Designing a minibinder against a SEC-C domain-containing protein

The target is a SEC-C domain-containing protein from Cytophagaceae.

Target sequence: MINGIGLFKKEAKYINDHFPTLAYAEEENGHPFIYGEILLTDPENELLDSYLIKIVPTDNYPLSFPKVFERGGRIPINVDWHVFPDGHCCLMSIPQETLTCKKGITLVWFIEQEVIPYFYNQKHRELFGYFLKERSHGNKGHIEFFQEKFNTTDLDFIVKMLHFIAKKKEPKNTDKCFCGGTSKYKKCHRTLYREFQLFDTGEILLYVKLIQKYIIAQGS

Starting binder sequence: SEEIRRETLGDMMGLFRKYGFSTGDLENAENDEEVKAAAKKVYDSLSKEDQFKLRFALQVFLMNR

Computed backbone of the complex, before any changes:
């Protein structure tokens, strides 16, 4: 039986050893969380700012990110400010989060590589009026993820490629690439094919349906 | 090497220009010590608010290298 809350608790109990301004705690009902401050420092490691945060587990951790909440009222609850309606931070697109988690994550990695950079980006918007990295939200954000991965805006092409990948029958390295071009598979889309093998067939087909619905909605 | 120094200097000048800071003597710097001295001179000439913004911007630059 997979116990994402139990794994989170095991890792969170030692979080203070890695981040002295963060601490393990439990709700009255025993649910674990992390609470404290994310520190933003300059290159000389001098404190510039901090954000008060709470990190709570998800049931399927580590196959999804824990939820991160900013508790000091400094960031509007608005998707354009990369905050979901329930108040948790939007760290990356859902398909990218899925791939990232399937490669393996820990809480220390998560805080260092996703949480801290998110708050630097929020502070950048506070200081300069814009985010360093912008991403569309909802279905458009999912579409942009696939367009970036396949390096094309041609959604029909992406759908065909995803159908092939969903079959889970890897080409030989010397085969012509399944994209229909002239390059061999190993020199063309092997890296992408193998990365997307981390998705289950059902997940790939769900994204295909999402892309097809988006195409229909755009095509009047 | 000379190529590495030129890339670092160009990146620093680009950063200063991106956020609207004077590049000062950075263009004339020939080694790491002169780059540091020129950057410190620019920094010391800024208001406290702009010094804060420069320290933040530099940190973000280093994190994203």
């Amino acid at each position: 039986m997979i116990n994402g809350i139990g794994l989170f608790k095991k890792e969170a109990k030692y979080i203070n050893d890695h981040f002295p301004t963060l601490a393990y705690a439990e709700e009255e009902n025993g649910h674990p969380f992390i609470y404290g401050e994310i520190l933003l420092t300059d290159p000389e490691n001098e404190l510039l700012d901090s954000y008060l945060i709470k990190i709570v587990p998800t049931d399927n951790y580590p196959l999804s990110f824990p939820k991160v909440f900013e508790r000091g009222g400094r960031i509007p609850i608005n998707v354009d400010w990369h905050v979901f309606p329930d108040g948790h931070c939007c760290l990356m697109s859902i398909p990218q989060e899925t791939l990232t988690c399937k490669k393996g994550i820990t809480l220390v990695w998560f805080i260092e590589q996703e949480v801290i950079p998110y708050f630097y980006n929020q502070k950048h918007r506070e200081l300069f009026g814009y985010f360093l990295k912008e991403r569309s939200h909802g279905n458009k954000g999912h579409i942009e993820f696939f367009q970036e991965k396949f390096n094309t805006t041609d959604l029909d092409f992406i759908v065909k490629m995803l159908h092939f990948i969903a079959k889970k029958k890897e080409p030989k390295n010397t085969d012509k690439c399944f994209c229909g071009g002239t390059s061999k598979y190993k020199k063309c889309h092997r890296t992408l094919y193998r990365e997307f093998q981390l998705f289950d067939t059902g997940e790939i087909l769900l994204y295909v349906k999402l892309i097809q619905k988006y195409i229909i909605a755009q095509g009047s | 090497s000379e190529e590495i120094r030129r890339e670092t200097l160009g990146d620093m000048m680009g950063l200063f220009r991106k956020y609207g800071f004077s590049t000062g003597d950075l263009e004339n710097a020939e080694n790491d010590e002169e780059v540091k001295a020129a950057a410190k001179k620019v920094y010391d000439s800024l208001s406290k608010e702009d010094q804060f913004k420069l320290r933040f911007a530099l940190q973000v630059f280093l994190m994203n290298r």

All structures and binding effects described here are computed predictions, not laboratory measurements.

Trial 1 makes the replacements K53L, L58Q and Q59F in the binder's fourth helix. K53 rests on target F128, L58 on target P43, and Q59 against target T41, D42, P43 and Y120. The variant is far inferior to the starting design by the score and is dropped. It cannot be placed reliably on the target, so there are no new contacts to explain why.

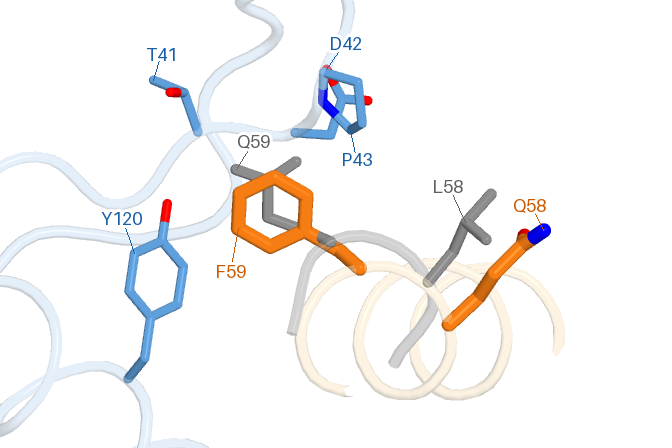
Binder Q59F and L58Q near target T41, D42, P43 and Y120, with old side chains gray, new ones orange and target residues blue. The close-ups each come from a single predicted structure, whose polar contacts are dashed; the text goes by what most predictions agree on, which may be fewer bonds.

Trial 2 combines Q59S, V60M and M63V. All three original residues touch target Y120, and V60 also meets target L132. A much weaker binder is expected, so the start is retained. M60 adds contacts with target N121 and H124, and V63 stays on target Y120, but S59 only grazes its surroundings. Serine may be too short to bridge the target's loop and helix as glutamine does.

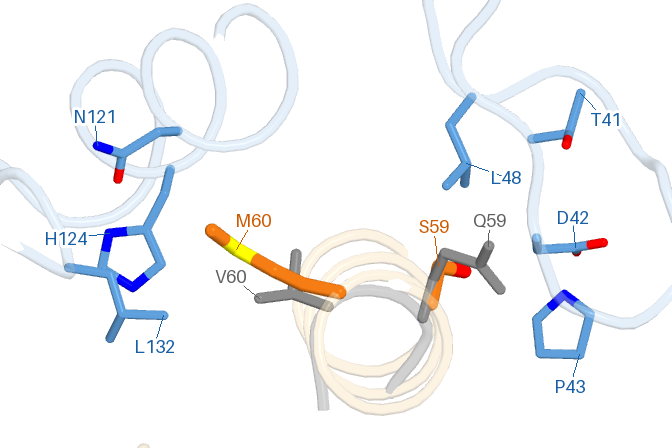
Binder Q59S and V60M with target T41, D42, P43, N121, H124 and L132.

Trial 3 pairs Q59S with F56L, replacing a ring that lies across target L48, Y120, K123, H124, L127 and F128. This design is inferior by the score and is set aside. L56 keeps target Y120, K123 and L127, while S59 keeps only target Y120. Shrinking both side chains probably loosens the packing, though their effects are not separated.

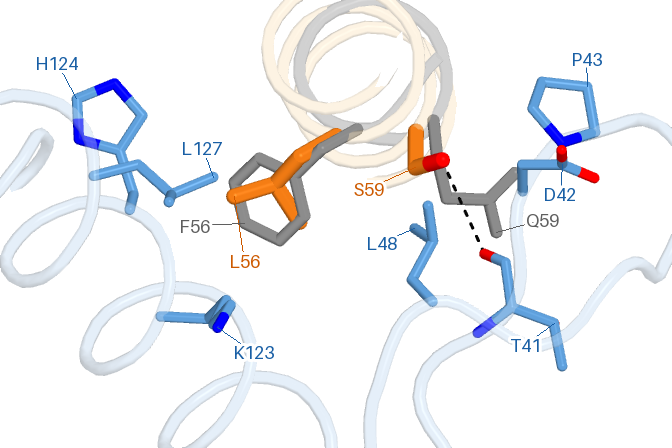
Binder F56L and Q59S with target T41, D42, P43, L48, K123, H124 and L127.

Trial 4 puts F56L, at that same broad contact, together with E3Q in the first helix and L46F in a loop. Neither E3 nor L46 touches the target consistently. The result is expected to be a stronger binder and becomes the best design so far, carrying all three replacements forward. L56 keeps the ring's partners except target F128, and F46 stays off the interface. The first helix engages differently: binder Q3, I4 and E7 gain contacts along target L132 and K133, while binder Y19 leaves target H124 and F128. This new grip on a target loop may explain the gain, but no single replacement can be credited. Q59S now looks the likelier liability in trial 3.

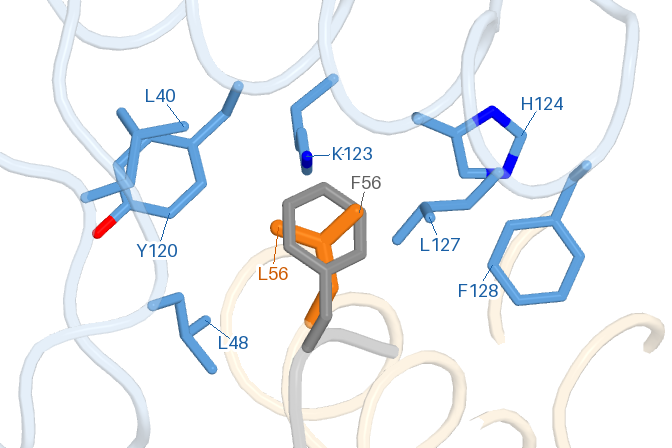
Binder F56L among target L48, Y120, K123, H124, L127 and F128.

Trial 5 introduces F52T and V60I in the fourth helix, where F52 covers target L48, K123 and L127, and V60 touches target Y120. By the score little changes, and neither is kept. T52 merely brushes target L48 and L127, I60 adds target H124 and L132, and binder R55 gains a hydrogen bond to the backbone of target L47. The losses and gains may cancel, or each may matter little.

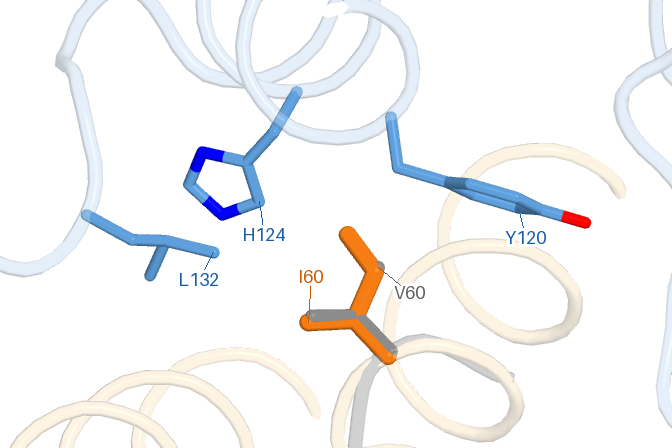
Binder V60I beside target Y120, H124 and L132.

Trial 6 tries S1L, E7W and Q59Y. S1 skims target K133, E7 lies against target L132 and hydrogen-bonds to the target's K133 backbone, and Q59 still sits between target P43 and Y120. The design is expected to be a far weaker binder and is discarded. No dependable bound arrangement emerges. As in trial 1, an aromatic ring at binder position 59 may be too bulky, although losing the E7 hydrogen bond could also contribute.

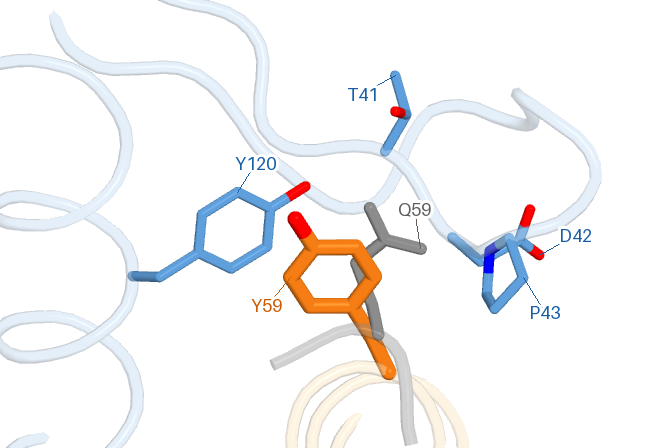
Binder Q59Y beside target T41, D42, P43 and Y120.

Trial 7 joins M13I, at a first-helix position with no lasting target contact, to V60I, where valine touches target Y120. The pair proves far inferior by the score and is not kept. I60 again reaches target H124 and L132. Binder Q3 and I4, however, lose their hold on the target loop, and binder Y19 returns to target H124 and F128. Since V60I is tolerated in trial 5, this partial reversal of the trial 4 arrangement is a plausible cause.

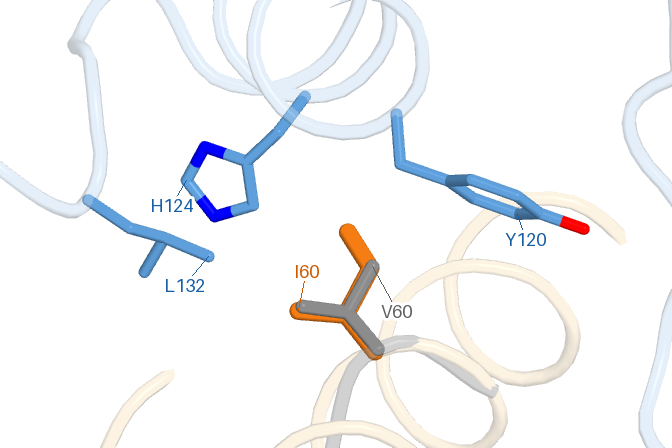
Binder V60I with target Y120, H124 and L132.

Trial 8 revisits F52T, removing the ring from target L48, K123 and L127, and adds A39V off the interface in the third helix. Predicted binding is about the same, and the best design so far stands. T52 again makes only glancing contact, and binder R55 again bonds to the target's L47 backbone. With no I60 to compensate, the F52 ring appears dispensable.

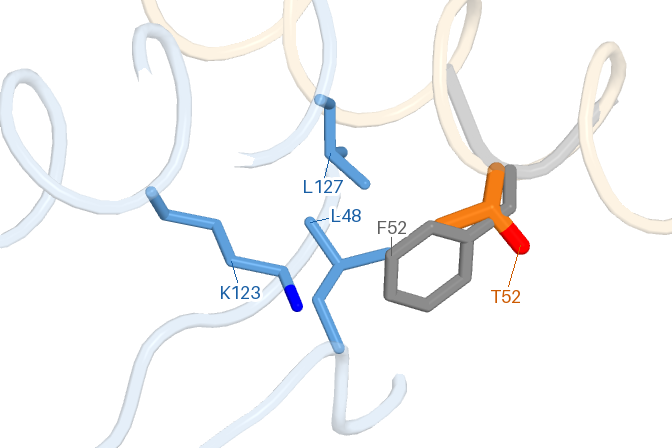
Binder F52T beside target L48, K123 and L127.

Trial 9 tests L9M in the first helix along with A39V; neither original residue has a stable target partner. The variant is roughly level by the score and is not adopted. Neither new side chain engages the target, so these modest hydrophobic swaps probably leave the binding surface undisturbed.

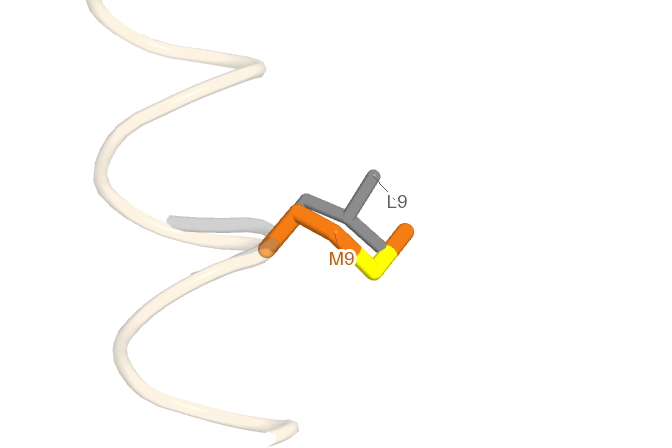
Binder L9M, with no target residue near enough to draw.

Trial 10 combines M13I with D44P in the third helix, again at positions without steady target contacts. This design is superior by the score, and both replacements enter the best design so far. Both new residues stay off the interface, while binder R55 gains the bond to the target's L47 backbone and binder M63 loses target P117. The contacts do not really explain the gain, since that bond also appears in neutral trials. Proline restricts the backbone and might steady the fold. Set beside trial 7, the result suggests that the effect of M13I depends on what accompanies it.

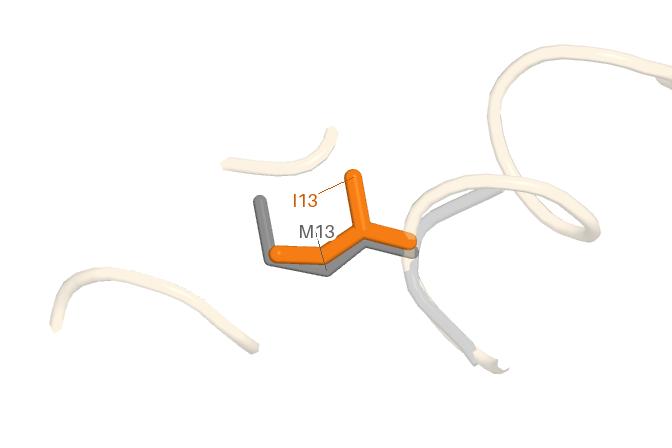
Binder M13I, with no target residue close enough to show.

Trial 11 makes T8Y, K36W and Q59N. T8 in the first helix touches target L132, K36 in the third has no regular partner, and Q59 meets target T41, D42, P43 and Y120. The expectation is a much weaker binder, and the replacements are dropped. Yet contacts appear: Y8 adds target H124, W36 reaches target P43 and E44, and N59 hydrogen-bonds to the target's Y120 and T41 backbone. Meanwhile, binder I4 and D11 lose packing against target L132 and Y130, respectively. The larger rings or shorter amide may pull the binder out of its favored fit.

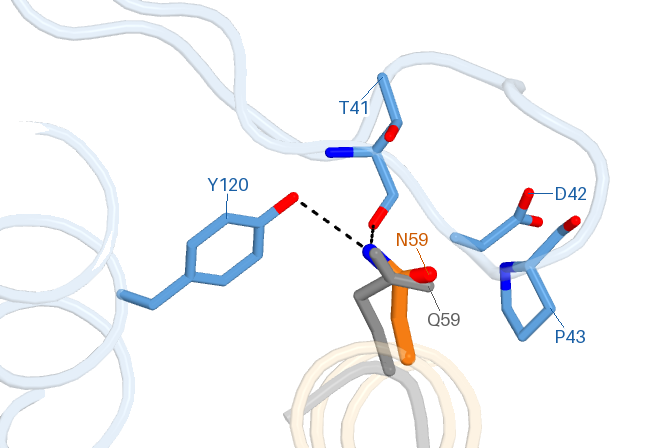
Binder Q59N with target T41, D42, P43 and Y120.

Trial 12 couples Y19H with F52T. Binder Y19 is by now away from the target, while F52 still covers target L48, K123 and L127. The score hardly moves, and neither replacement is retained. H19 finds no partner and T52 makes only faint contact, again suggesting that little depends on these rings.

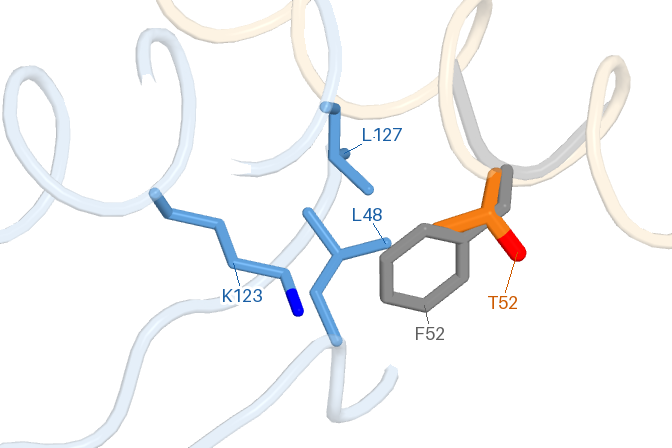
Binder F52T with target L48, K123 and L127.

Trial 13 brings in E7K, K53M and L58Q. E7 holds target L132 and the K133 backbone, K53 lies along target L127 and F128, and L58 touches target P43. The variant is expected to bind about equally well and is not carried forward. M53 and Q58 keep their predecessors' partners, K7 hydrogen-bonds to the target's L132 backbone instead, and binder Q3 loses target K133. Charge at binder positions 7 and 53 seems secondary to packing. Tolerance of L58Q also points toward Q59F as the problem in trial 1.

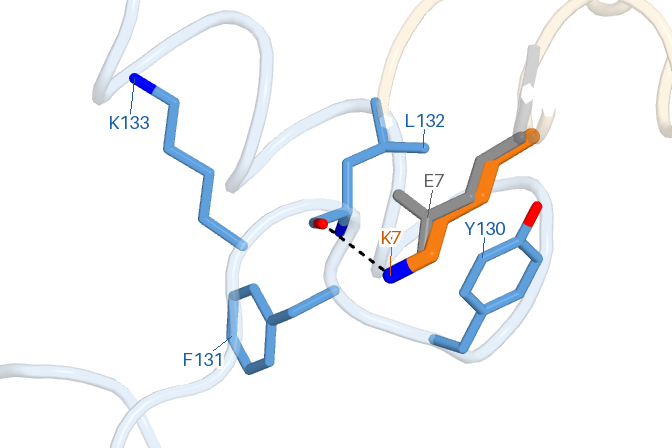
Binder E7K alongside target Y130, F131, L132 and K133.

Trial 14 applies S1R and D11P. S1 lightly touches target K133, while D11, in the first helix, hydrogen-bonds to target H124 and Y130 and rests against target F128 and Y130. By the score the variant is inferior, and it is rejected. R1 has no steady partner, P11 touches target H124 and F128 without hydrogen bonds, and binder Q3, I4 and E7 each lose packing on the target loop. Proline, lacking a backbone amide hydrogen, probably distorts this helix.

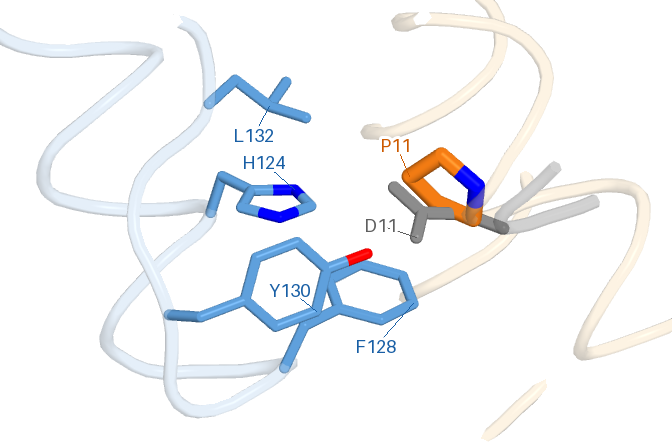
Binder D11P near target H124, F128, Y130 and L132.

Trial 15 replaces the same hydrogen-bonding aspartate through D11G, with K53R beside target L127 and F128 and L58F beside target P43. Expected binding is essentially unchanged, so the best design so far remains. G11 makes scant contact, R53 adds a hydrogen bond to the target's L127 backbone, F58 stays on target P43, and binder K36 forms a salt bridge with target E44. Unless these gains mask a loss, the D11 hydrogen bonds are not essential, which fits helix distortion as the cause in trial 14.

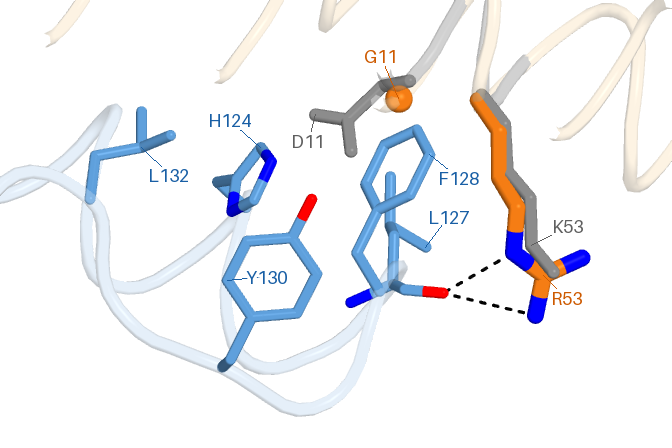
Binder D11G and K53R with target H124, L127, F128 and Y130.

Trial 16 consists of S1M, R55K and M63L. S1 grazes target K133 and M63 touches target Y120, while R55 forms a salt bridge with target D42, leans on target L48 and bonds to the target's L47 backbone. The design is comparable by the score and is passed over. M1 and L63 keep the same partners. K55 loses the backbone bond but preserves the salt bridge, and binder Q59 gains a bond to the target's T41 backbone. Either positive side chain seems adequate opposite target D42.

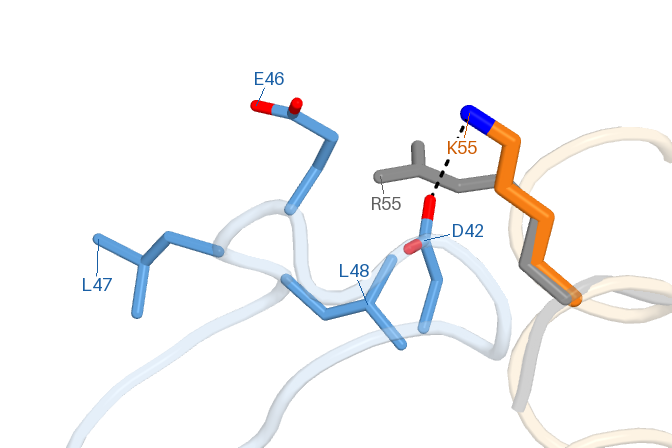
Binder R55K with target D42, E46, L47 and L48.

Trial 17 restores a ring with L56F and adds A57L. L56 contacts target L48, Y120, K123, H124 and L127, and A57 touches target F128. Neither a stronger nor a weaker binder is expected, and the pair is left out. Both positions keep their partners, though binder L15 loses target F128, binder K53 loses target L127, and binder R55 loses its backbone bond. Either hydrophobic residue appears to suit position 56, so F56L need not be the source of the gain in trial 4.

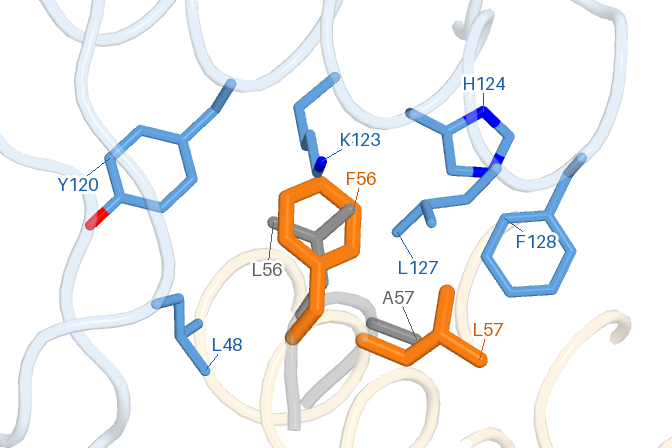
Binder L56F and A57L among target L48, Y120, K123, H124, L127 and F128.

Trial 18 pairs D11S with R55K, altering the binder's hydrogen-bond partner for target H124 and Y130 and its salt-bridge partner for target D42. The outcome is a near tie by the score, and neither is adopted. S11 keeps both hydrogen bonds, K55 keeps the salt bridge, and binder K53 gains a bond to the target's L127 backbone. Preserving the main polar interactions probably explains the tolerance.

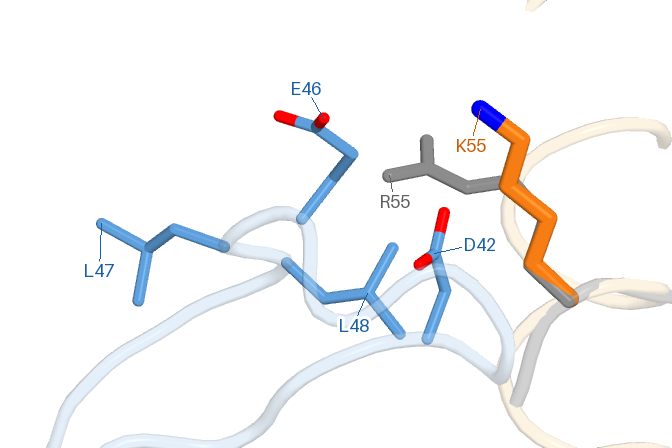
Binder R55K beside target D42, E46, L47 and L48.

The overall best is the design from trial 10, carrying E3Q, M13I, D44P, L46F and F56L. It is far superior to the start by the score, and its interface is predicted with confidence.

Final binder sequence: SEQIRRETLGDMIGLFRKYGFSTGDLENAENDEEVKAAAKKVYPSFSKEDQFKLRLALQVFLMNR

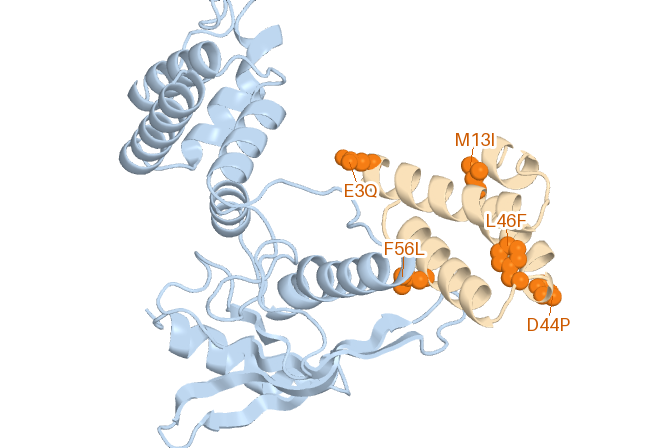
The whole final complex, with the target pale blue, the binder pale orange and side chains that differ from the start as orange spheres.

The predictions favor a binder that holds this target with two helices. On the fourth helix, the clearest preference is for glutamine at position 59, against target T41, D42, P43 and Y120. Every design with a shorter or aromatic residue there fares worse, although each carries other replacements too. Binder position 56 suits leucine or phenylalanine against target L48 and the helix face from Y120 to L127, and position 55 suits arginine or lysine opposite target D42. Hydrophobic residues at binder positions 60 and 63 cover target Y120, while positions 52, 53 and 58 accept varied chemistry.

On the first helix, the predictions favor keeping binder Q3, I4, E7 and T8 along target L132 and K133, with a small residue such as aspartate or serine at position 11 facing target H124 and Y130. They disfavor proline at that position and combinations that pull binder I4 off target L132, even when new contacts form elsewhere. Away from the interface, binder I13, P44 and F46 belong to the favored design, but their individual contributions remain unresolved.